# Reshaping an antibody Fv against a DUF5659 domain

The surface this antibody covers is mostly helical, with one stretch near the target's N-terminus, another near its C-terminus, and adjoining loops. The target is a DUF5659 domain-containing protein from Arcobacteraceae, possibly just one domain of it. All structures and binding effects here are computed, and none is measured.

Target sequence: MNNKTTHLINILTQLLDGKKLSSIDIRASNSNQYFCTIKNNGIELIEVIKPNLTNRGYHLERRLNLSDDNLKKAKQYLDKLKGIV

Starting Fv: VH: DVQLQESGPSLVKPSQTLSLTCSVTGDSSRYFQWSWIRKFPGNRLEYMGYVLGGRITEYNPSLKSRISITRDTSKNQYYLDLNSVTTEDTATYYCANGSTHYWGQGTLVTVSA VL: DIVLTQSPATLSVTPGNSVSLSCRASQSVNNLLHWYQQKSHESPRLLIKYASESASGIPSRFRGRGRGTRFRLSINSVETEDFGMYFCQQTLGYHYTFGGGTKLEIK

The two are predicted to dock like this:
């Protein structure tokens, strides 16, 4: 299991737990790529622009859309990443 | 904060169905993965399964033929049904919120003739 | 099933000393290993997630490390409130499994 897959599993698991995540919460360079990958797999994220506290800048906070269809897609993708297809 | 509380019988006869309720209170609107876990005599823990959202379930393969986990969102409750119990199902049963910090107190269910 | 073997089964320690608890997986679980504490008459509490990340509100004296098949939970300067059972759990597959536990008791 490579580093990208490990990060995707960790992010999806936390999103499925109801957590709000942003690129600054992920201990990986270029972490926005993981959120893009999730969206490209058909999973809807609610994204909210938040200001950075210590400088002029912004980041996106993400959580799952809570519809049952979206939760099913997120769970199916998580199982695929874990190799449980 | 969210609080979970198990309820149901403490004694069930072999071959019957064990039915438990988990009642959820507090601010539960952001949580949608609801689990059952049991602890056998001798401190062995077993993850039984969960319901995700309203209808999406995942069950321990060893229990899959006997287990059902369901949720009633209008009552803020979810349920465990375990069919055809034996004395080997004697355990303390916990409801829990997915991968979070919130667990019920646990309820001991004894299966005995 | 992925079998998690915890050792030692019982660990006696004088408060103030440090200990390390072991969890070994029968196959690689990458970093998908979590640690729980269960004190007498209490429900389990999540301590460490994903091998090394502290759960919310967990004292810094609890630290996890490992990847693959070998994992450790360290407790630096054990306090009297730390005595109880410690379980590891893997979440790689459909079937989550727990280790058999380590009992931490006063020496």
């Amino acid at each position: 299991m490579n580093n990208k897959t490990t990060h995707l599993i960790n992010i999806l698991t936390q999103l499925l737990d109801g957590k709000k995540l942003s690129s600054i919460d992920i201990r990986a360079s270029n972490s926005n790529q993981y959120f893009c990958t999730i969206k490209n797999n058909g999973i809807e994220l609610i994204e909210v622009i938040k200001p950075n506290l210590t400088n002029r800048g912004y980041h996106l906070e993400r959580r799952l859309n809570l519809s049952d269809d979206n939760l099913k897609k997120a769970k199916q993708y998580l199982d695929k990443l874990k190799g449980i297809v | 904060d969210v609080q979970l509380q198990e309820s149901g019988p403490s004694l069930v006869k072999p071959s019957q169905t064990l039915s438990l309720t988990c009642s959820v209170t507090g601010d539960s609107s952001r949580y949608f993965q609801w689990s059952w876990i049991r602890k056998f005599p001798g401190n062995r823990l077993e993850y039984m399964g969960y319901v995700l959202g309203g209808r999406i379930t995942e069950y321990n393969p060893s229990l899959k033929s006997r287990i059902s986990i369901t949720r009633d969102t209008s009552k803020n409750q979810y349920y465990l049904d375990l069919n055809s119990v034996t004395t080997e199902d004697t355990a303390t049963y916990y409801c829990a919120n997915g991968s979070t910090h919130y667990w019920g107190q646990g309820t001991l269910v004894t299966v005995s003739a | 099933d992925i079998v998690l073997t915890q050792s030692p089964a019982t660990l006696s320690v004088t408060p103030g000393n440090s200990v390390s608890l072991s969890c070994r997986a029968s196959q690689s679980v990458n970093n998908l290993l979590h640690w729980y504490q269960q004190k007498s008459h209490e429900s389990p509490r999540l301590l460490i997630k994903y091998a090394s990340e502290s759960a919310s509100g967990i004292p810094s004296r609890f630290r996890g490390r490992g990847r693959g098949t070998r994992f450790r939970l360290s407790i630096n300067s054990v306090e009297t409130e730390d005595f109880g059972m410690y379980f590891c759990q893997q979440t790689l597959g459909y079937h989550y499994t727990f280790g058999g536990g380590t009992k931490l008791e006063i020496k």

Residues are numbered sequentially along each chain, not by an antibody scheme. At the start, the heavy chain covers the target's Leu16 to Gly18 and Leu66 to Lys75, while the light chain lies along the first helix and reaches Lys82 and Ile84. Each mutant is made from, and compared with, the best design so far, called the reference.

## 1. Heavy-chain L52H + light-chain N31S

Heavy-chain Leu52, in CDR-H2, rests against the target's Leu16 and Lys75. Light-chain Asn31, in CDR-L1, only grazes target Thr6 and Asn10.

Frankly, this mutant looks like a large step backward in predicted binding, and the reference stays. It has no reliable modelled pose, so its contacts cannot be read. Polar histidine may suit leucine's greasy site poorly, but either mutation could be responsible.

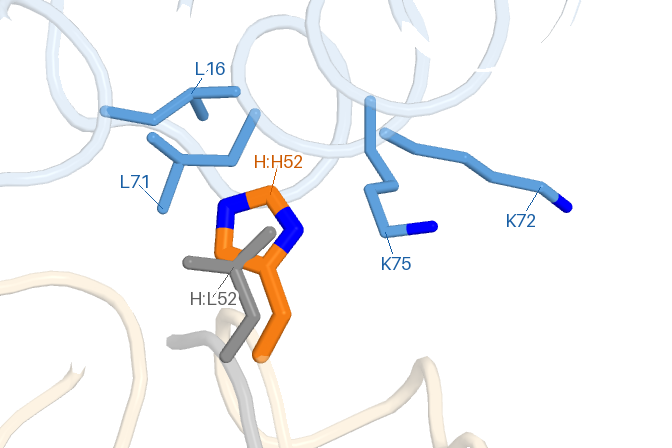
Heavy-chain L52H, laid onto the earlier pose near target Leu16, Leu71, Lys72 and Lys75, with the old side chain gray, the new one orange and target residues blue. Only one of the repeated predictions is pictured each time, with dashes for its possible hydrogen bonds; a bond that most other predictions lack is treated as absent in the text.

## 2. Heavy-chain G54S

Gly54, in CDR-H2, hydrogen-bonds to the target's Asp68 through its backbone.

Against the reference, the mutant's predicted binding is judged equivalent, and it is not kept. Serine preserves the backbone bond and adds a side-chain bond to Asp68. That bond may gain little because both partners must give up water to form it.

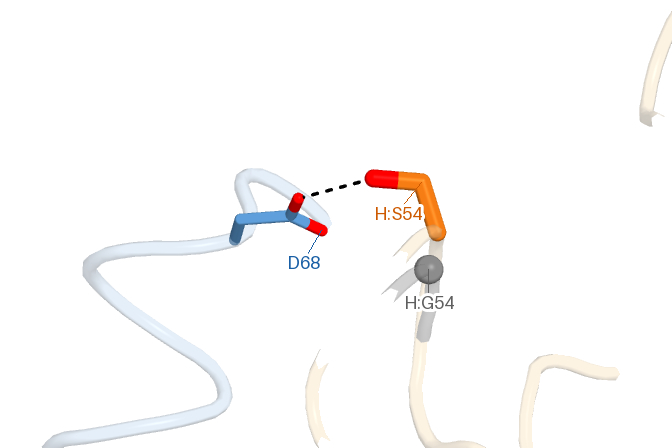
Heavy-chain G54S beside target Asp68.

## 3. Heavy-chain T100R

Thr100, in CDR-H3, has no lasting contact with the target.

With T100R, the modelled complex seems more tightly bound, and this mutant becomes the reference. Arginine makes no lasting contact here either, though its positive charge may complement the target's nearby Asp17. Elsewhere in the heavy chain, Arg30 bonds to the backbone of target Gly18, and Ile56 and Glu58 settle against target Lys75, while Tyr50 loses its hydrogen bond to that lysine. The benefit may be indirect.

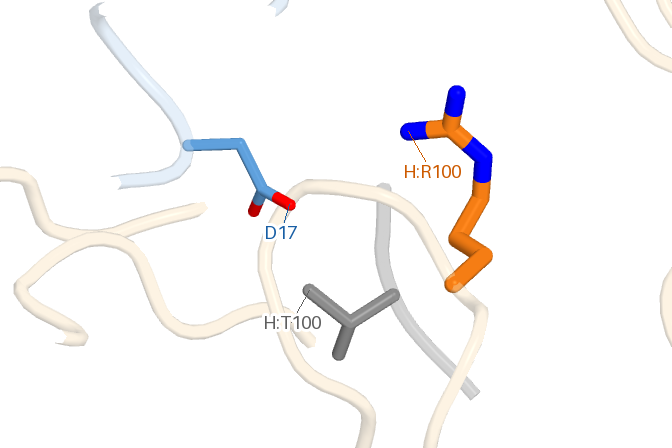
Heavy-chain T100R near target Asp17.

## 4. Light-chain L92F + Y94K

Both positions lie in CDR-L3. Leu92 leans on the target's Lys82, and Tyr94 on its Ile84.

This mutant is predicted to bind more tightly than the reference, and both mutations carry forward. Phe92 reaches target Met1 and Ile9 and makes a backbone hydrogen bond to Lys82. Lys94 keeps the Ile84 contact, despite lying near the like charge of target Lys75.

Light-chain Asn31 and Tyr50 gain hydrogen bonds to target Asn10 and Asp17 respectively, while light-chain Asn30 and heavy-chain Ser99 lose contacts. An aromatic ring covering nonpolar surface is a plausible source of the gain, but neither mutation is tested alone.

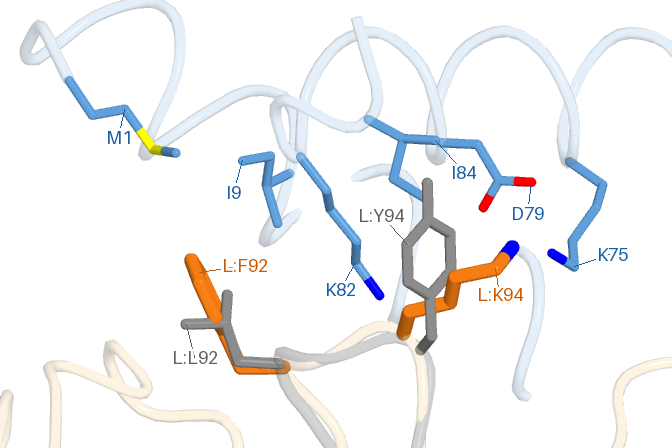
Light-chain L92F + Y94K with target Met1, Ile9, Lys75, Lys82 and Ile84, the old binder laid onto the new pose.

## 5. Light-chain G93F + K94N

In CDR-L3, the backbone of Gly93 hydrogen-bonds to the target's Lys82. Lys94 lies against target Ile84, near Lys75.

This mutant looks like a step backward in computed binding and is set aside. Phe93 finds no stable partner, and Asn94 merely brushes target Lys75 and Asp79. Glycine may permit a loop shape that phenylalanine resists, and asparagine may be too short to reach Ile84.

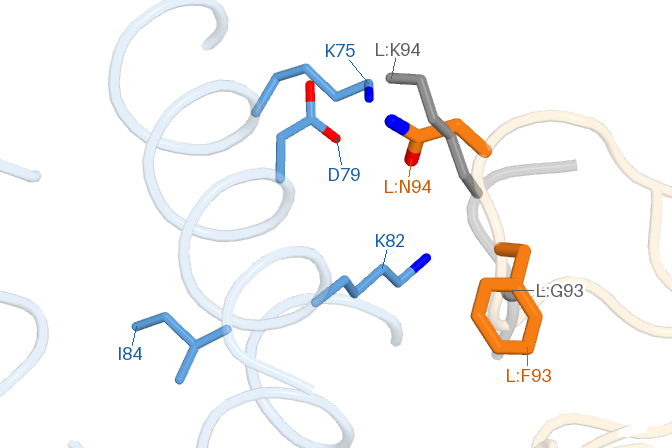
Light-chain G93F + K94N near target Lys75, Asp79, Lys82 and Ile84.

## 6. Heavy-chain G98D + light-chain L32V

Heavy-chain Gly98, in CDR-H3, just skims the target's Asp17. Light-chain Leu32, in CDR-L1, sits against target Asn10 and Thr13.

Compared with the reference, predicted binding is far worse, so neither mutation is kept. Asp98 presses against Asp17, putting negative charges together, and the shorter Val32 scarcely reaches target Ile9 and Asn10. The heavy chain also loses the contact of Leu52 with target Leu16 and the salt bridge from Glu58 to target Lys75. Repulsion and looser packing could both contribute.

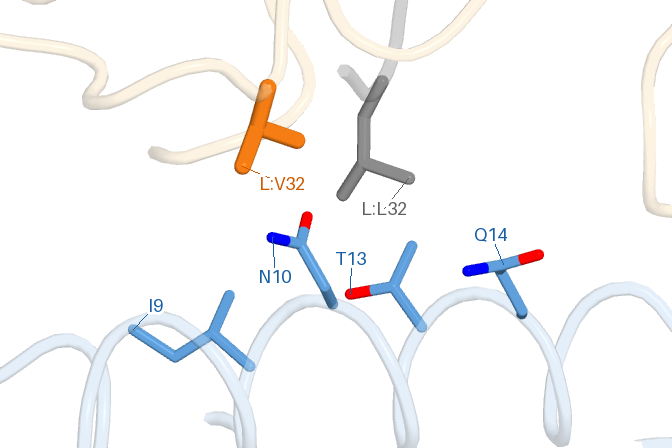
Light-chain L32V beside target Ile9, Asn10, Thr13 and Gln14.

## 7. Heavy-chain F32P

Phe32, in CDR-H1, covers a nonpolar patch formed by the target's Leu16, Gly18, Leu66 and Leu71.

With F32P, the modelled complex seems about as tightly bound, and the reference is unchanged. Proline gives up Leu16 but still touches the rest. A smaller nonpolar ring apparently serves here, so aromaticity seems dispensable.

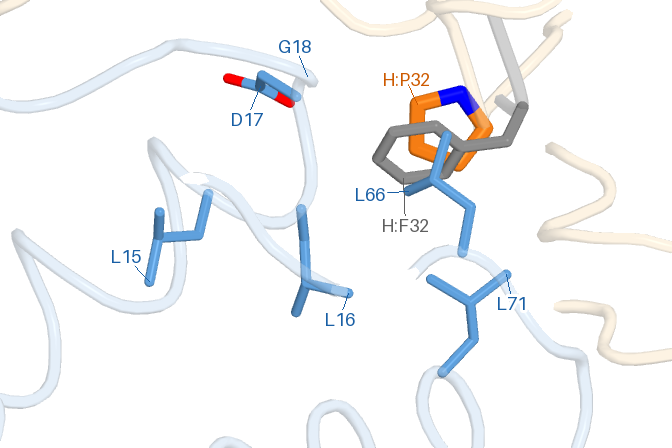
Heavy-chain F32P among target Leu16, Gly18, Leu66 and Leu71.

## 8. Light-chain L32Y + F92L

Leu32 contacts the target's Asn10 and Thr13. Phe92 covers target Met1 and Ile9, and its backbone bonds to Lys82.

This mutant is predicted to bind far less tightly than the reference and is dropped. Tyr32 touches Ile9 instead, and Leu92 returns to leaning on Lys82. The hydrogen bonds from light-chain Asn31 to target Asn10 and light-chain Tyr50 to target Asp17 disappear. Tyrosine's bulk may unseat the light chain from the helix, though removing the ring at position 92 could matter as well.

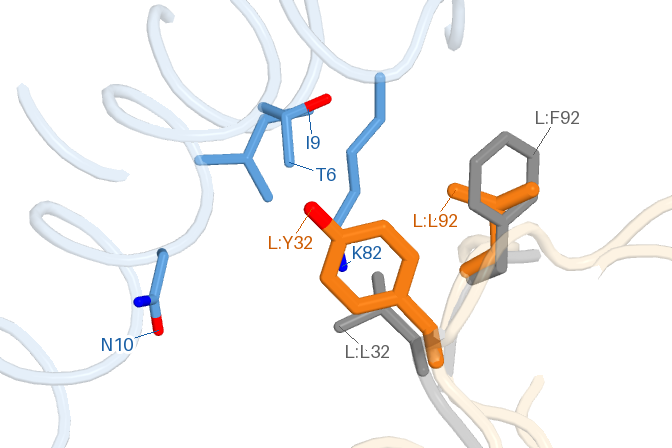
Light-chain L32Y + F92L with target Thr6, Ile9, Asn10 and Lys82, the old binder laid onto the new pose.

## 9. Heavy-chain Y31S + light-chain H95N

Neither heavy-chain Tyr31, in CDR-H1, nor light-chain His95, in CDR-L3, keeps any consistent contact with the target.

This mutant looks like an improvement in predicted binding and becomes the reference, with both mutations. The new residues make no consistent contact either. Light-chain Lys94 now lies against target Lys82, while light-chain Phe92 loses its backbone bond there. These contacts do not explain the gain, which may come from loop shape.

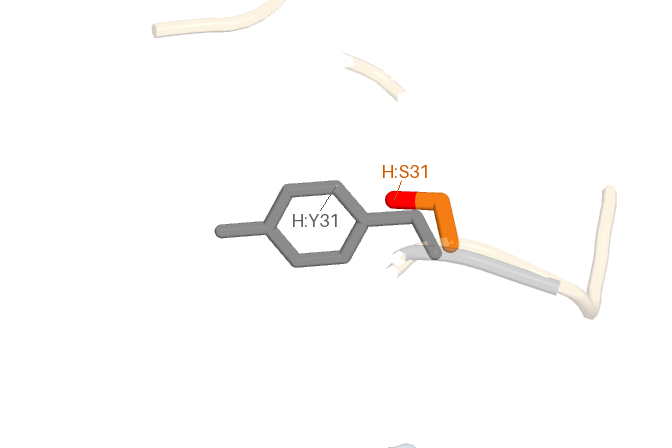
Heavy-chain Y31S, with no target residue close enough to be drawn.

## 10. Heavy-chain Q33R

Gln33, in CDR-H1, hydrogen-bonds to the backbone of the target's Leu16.

Set against the reference, the mutant's computed binding is worse, and it is not kept. Arginine trades that bond for a salt bridge with target Asp17. Light-chain Phe92 regains its bond to target Lys82, while light-chain Lys94 loses touch with it. The salt bridge apparently fails to repay the loss of glutamine's fit.

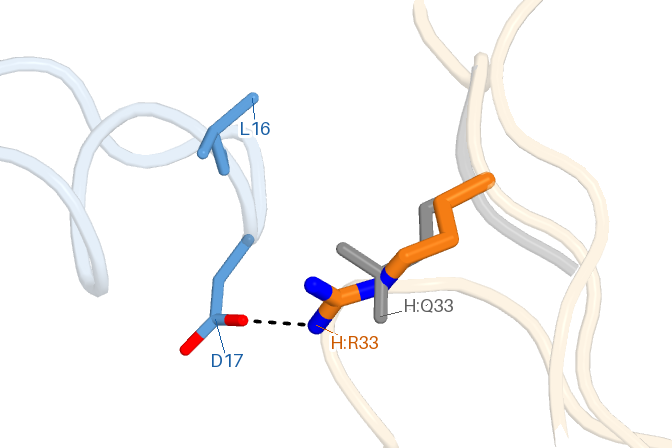
Heavy-chain Q33R beside target Leu16 and Asp17.

## 11. Heavy-chain Q33R + light-chain N30I

Heavy-chain Gln33 bonds to the target's Leu16 backbone. Light-chain Asn30, in CDR-L1, touches target Thr6 and hydrogen-bonds to Asn10.

With this pair, the modelled complex seems about as tightly bound, so the reference stands. Arg33 again pairs with target Asp17, and Ile30 lies against Thr6 and Ile9. Heavy-chain Arg30 and Arg55 gain hydrogen bonds, while several light-chain contacts fade. Since Q33R alone does worse, N30I appears to offset it, perhaps through nonpolar contact with Ile9.

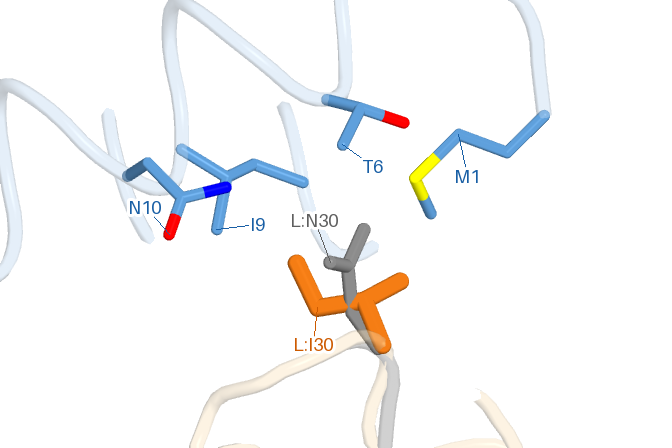
Light-chain N30I with target Met1, Thr6, Ile9 and Asn10, the old binder laid onto the new pose.

## 12. Heavy-chain R30S

Arg30, in CDR-H1, sits near the like charge of the target's Lys20.

This mutant is predicted to bind about as tightly as the reference and is not adopted. Serine removes the charge and makes no lasting contact. Any repulsion was probably mild, since flexible charged side chains can turn toward water.

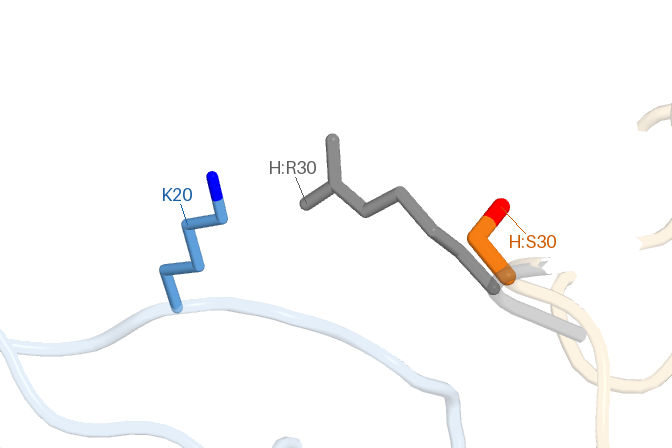
Heavy-chain R30S near target Lys20.

## 13. Heavy-chain F32S + Y50T

Phe32 covers the target's patch of Leu16, Gly18, Leu66 and Leu71. Tyr50, in CDR-H2, lies against target Lys75.

This mutant looks like a large step backward in predicted binding and is discarded. The pose shifts. Ser32 bonds to the Leu16 backbone and touches Leu71, while Thr50 loses the target. Unlike proline, serine offers little nonpolar cover, but losing the tyrosine could matter as much.

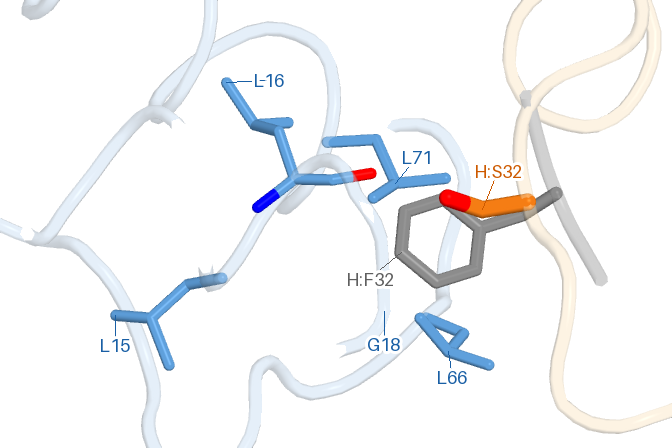
Heavy-chain F32S near target Leu16, Gly18, Leu66 and Leu71.

## 14. Heavy-chain Y50F + light-chain F92Y

Heavy-chain Tyr50 rests against the target's Lys75. Light-chain Phe92 covers target Met1, Thr6 and Ile9.

Relative to the reference, predicted binding is far worse, and both mutations are dropped. No dependable pose emerges, although the changes only remove one hydroxyl and add another. The new hydroxyl may fit poorly on a largely nonpolar patch, or the lost one may support the antibody's own structure. Contacts cannot settle this.

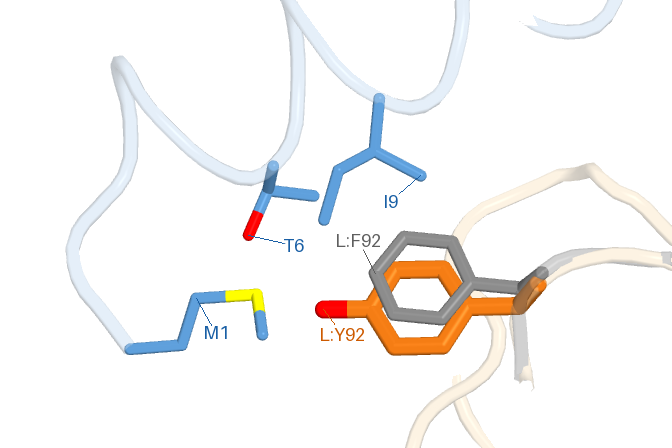
Light-chain F92Y, laid onto the earlier pose near target Met1, Thr6 and Ile9.

## 15. Heavy-chain G54S

In the current reference, Gly54 still bonds to the target's Asp68 through its backbone.

With G54S, the modelled complex again seems about as tightly bound, and glycine stays. Serine adds the same side-chain bond as before, which suggests that this bond is worth little in either background.

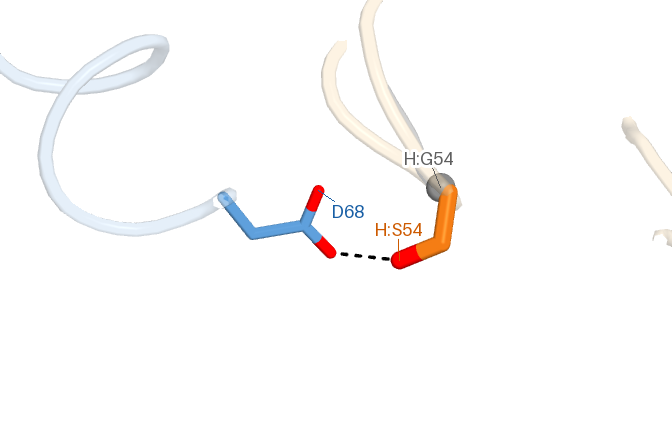
Heavy-chain G54S next to target Asp68.

## What this target wants from a binder

The best design is mutant 9, carrying heavy-chain Y31S + T100R and light-chain L92F + Y94K + H95N. It is predicted to bind far better than the starting Fv, with a confidently modelled interface in which heavy-chain Arg100 now forms a salt bridge with target Asp17.

Final Fv: VH: DVQLQESGPSLVKPSQTLSLTCSVTGDSSRSFQWSWIRKFPGNRLEYMGYVLGGRITEYNPSLKSRISITRDTSKNQYYLDLNSVTTEDTATYYCANGSRHYWGQGTLVTVSA VL: DIVLTQSPATLSVTPGNSVSLSCRASQSVNNLLHWYQQKSHESPRLLIKYASESASGIPSRFRGRGRGTRFRLSINSVETEDFGMYFCQQTFGKNYTFGGGTKLEIK

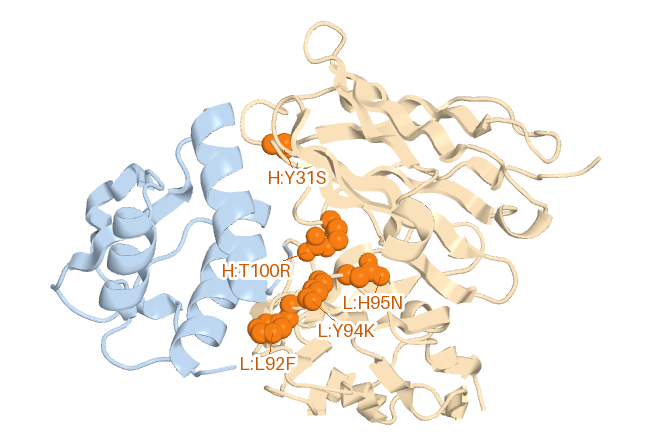
The final complex, with the target pale blue, the binder pale orange and side chains that differ from the start as orange spheres.

In the heavy chain, the predictions favor nonpolar cover for the target's Leu16, Leu66 and Leu71, supplied by phenylalanine or proline at position 32, together with Leu52 and Ile56. They favor Gln33 for the target's Leu16 backbone and Arg100 near its Asp17. The best design also surrounds target Lys75 with Tyr50 and Glu58.

In the light chain, they favor Phe92 over target Met1 and Ile9, medium-sized Leu32 against the first helix, Gly93 beside Lys82, and a long side chain at position 94 to reach Ile84. Light-chain Asn31 and Tyr50 supply hydrogen bonds to target Asn10 and Asp17.

The predictions argue against an acid facing target Asp17, polar residues on the nonpolar patches, resizing light-chain Leu32 and replacing heavy-chain Tyr50, although each warning rests on paired mutations. Single mutants show that an added hydrogen bond, a new salt bridge or a removed like charge does not by itself ensure tighter predicted binding.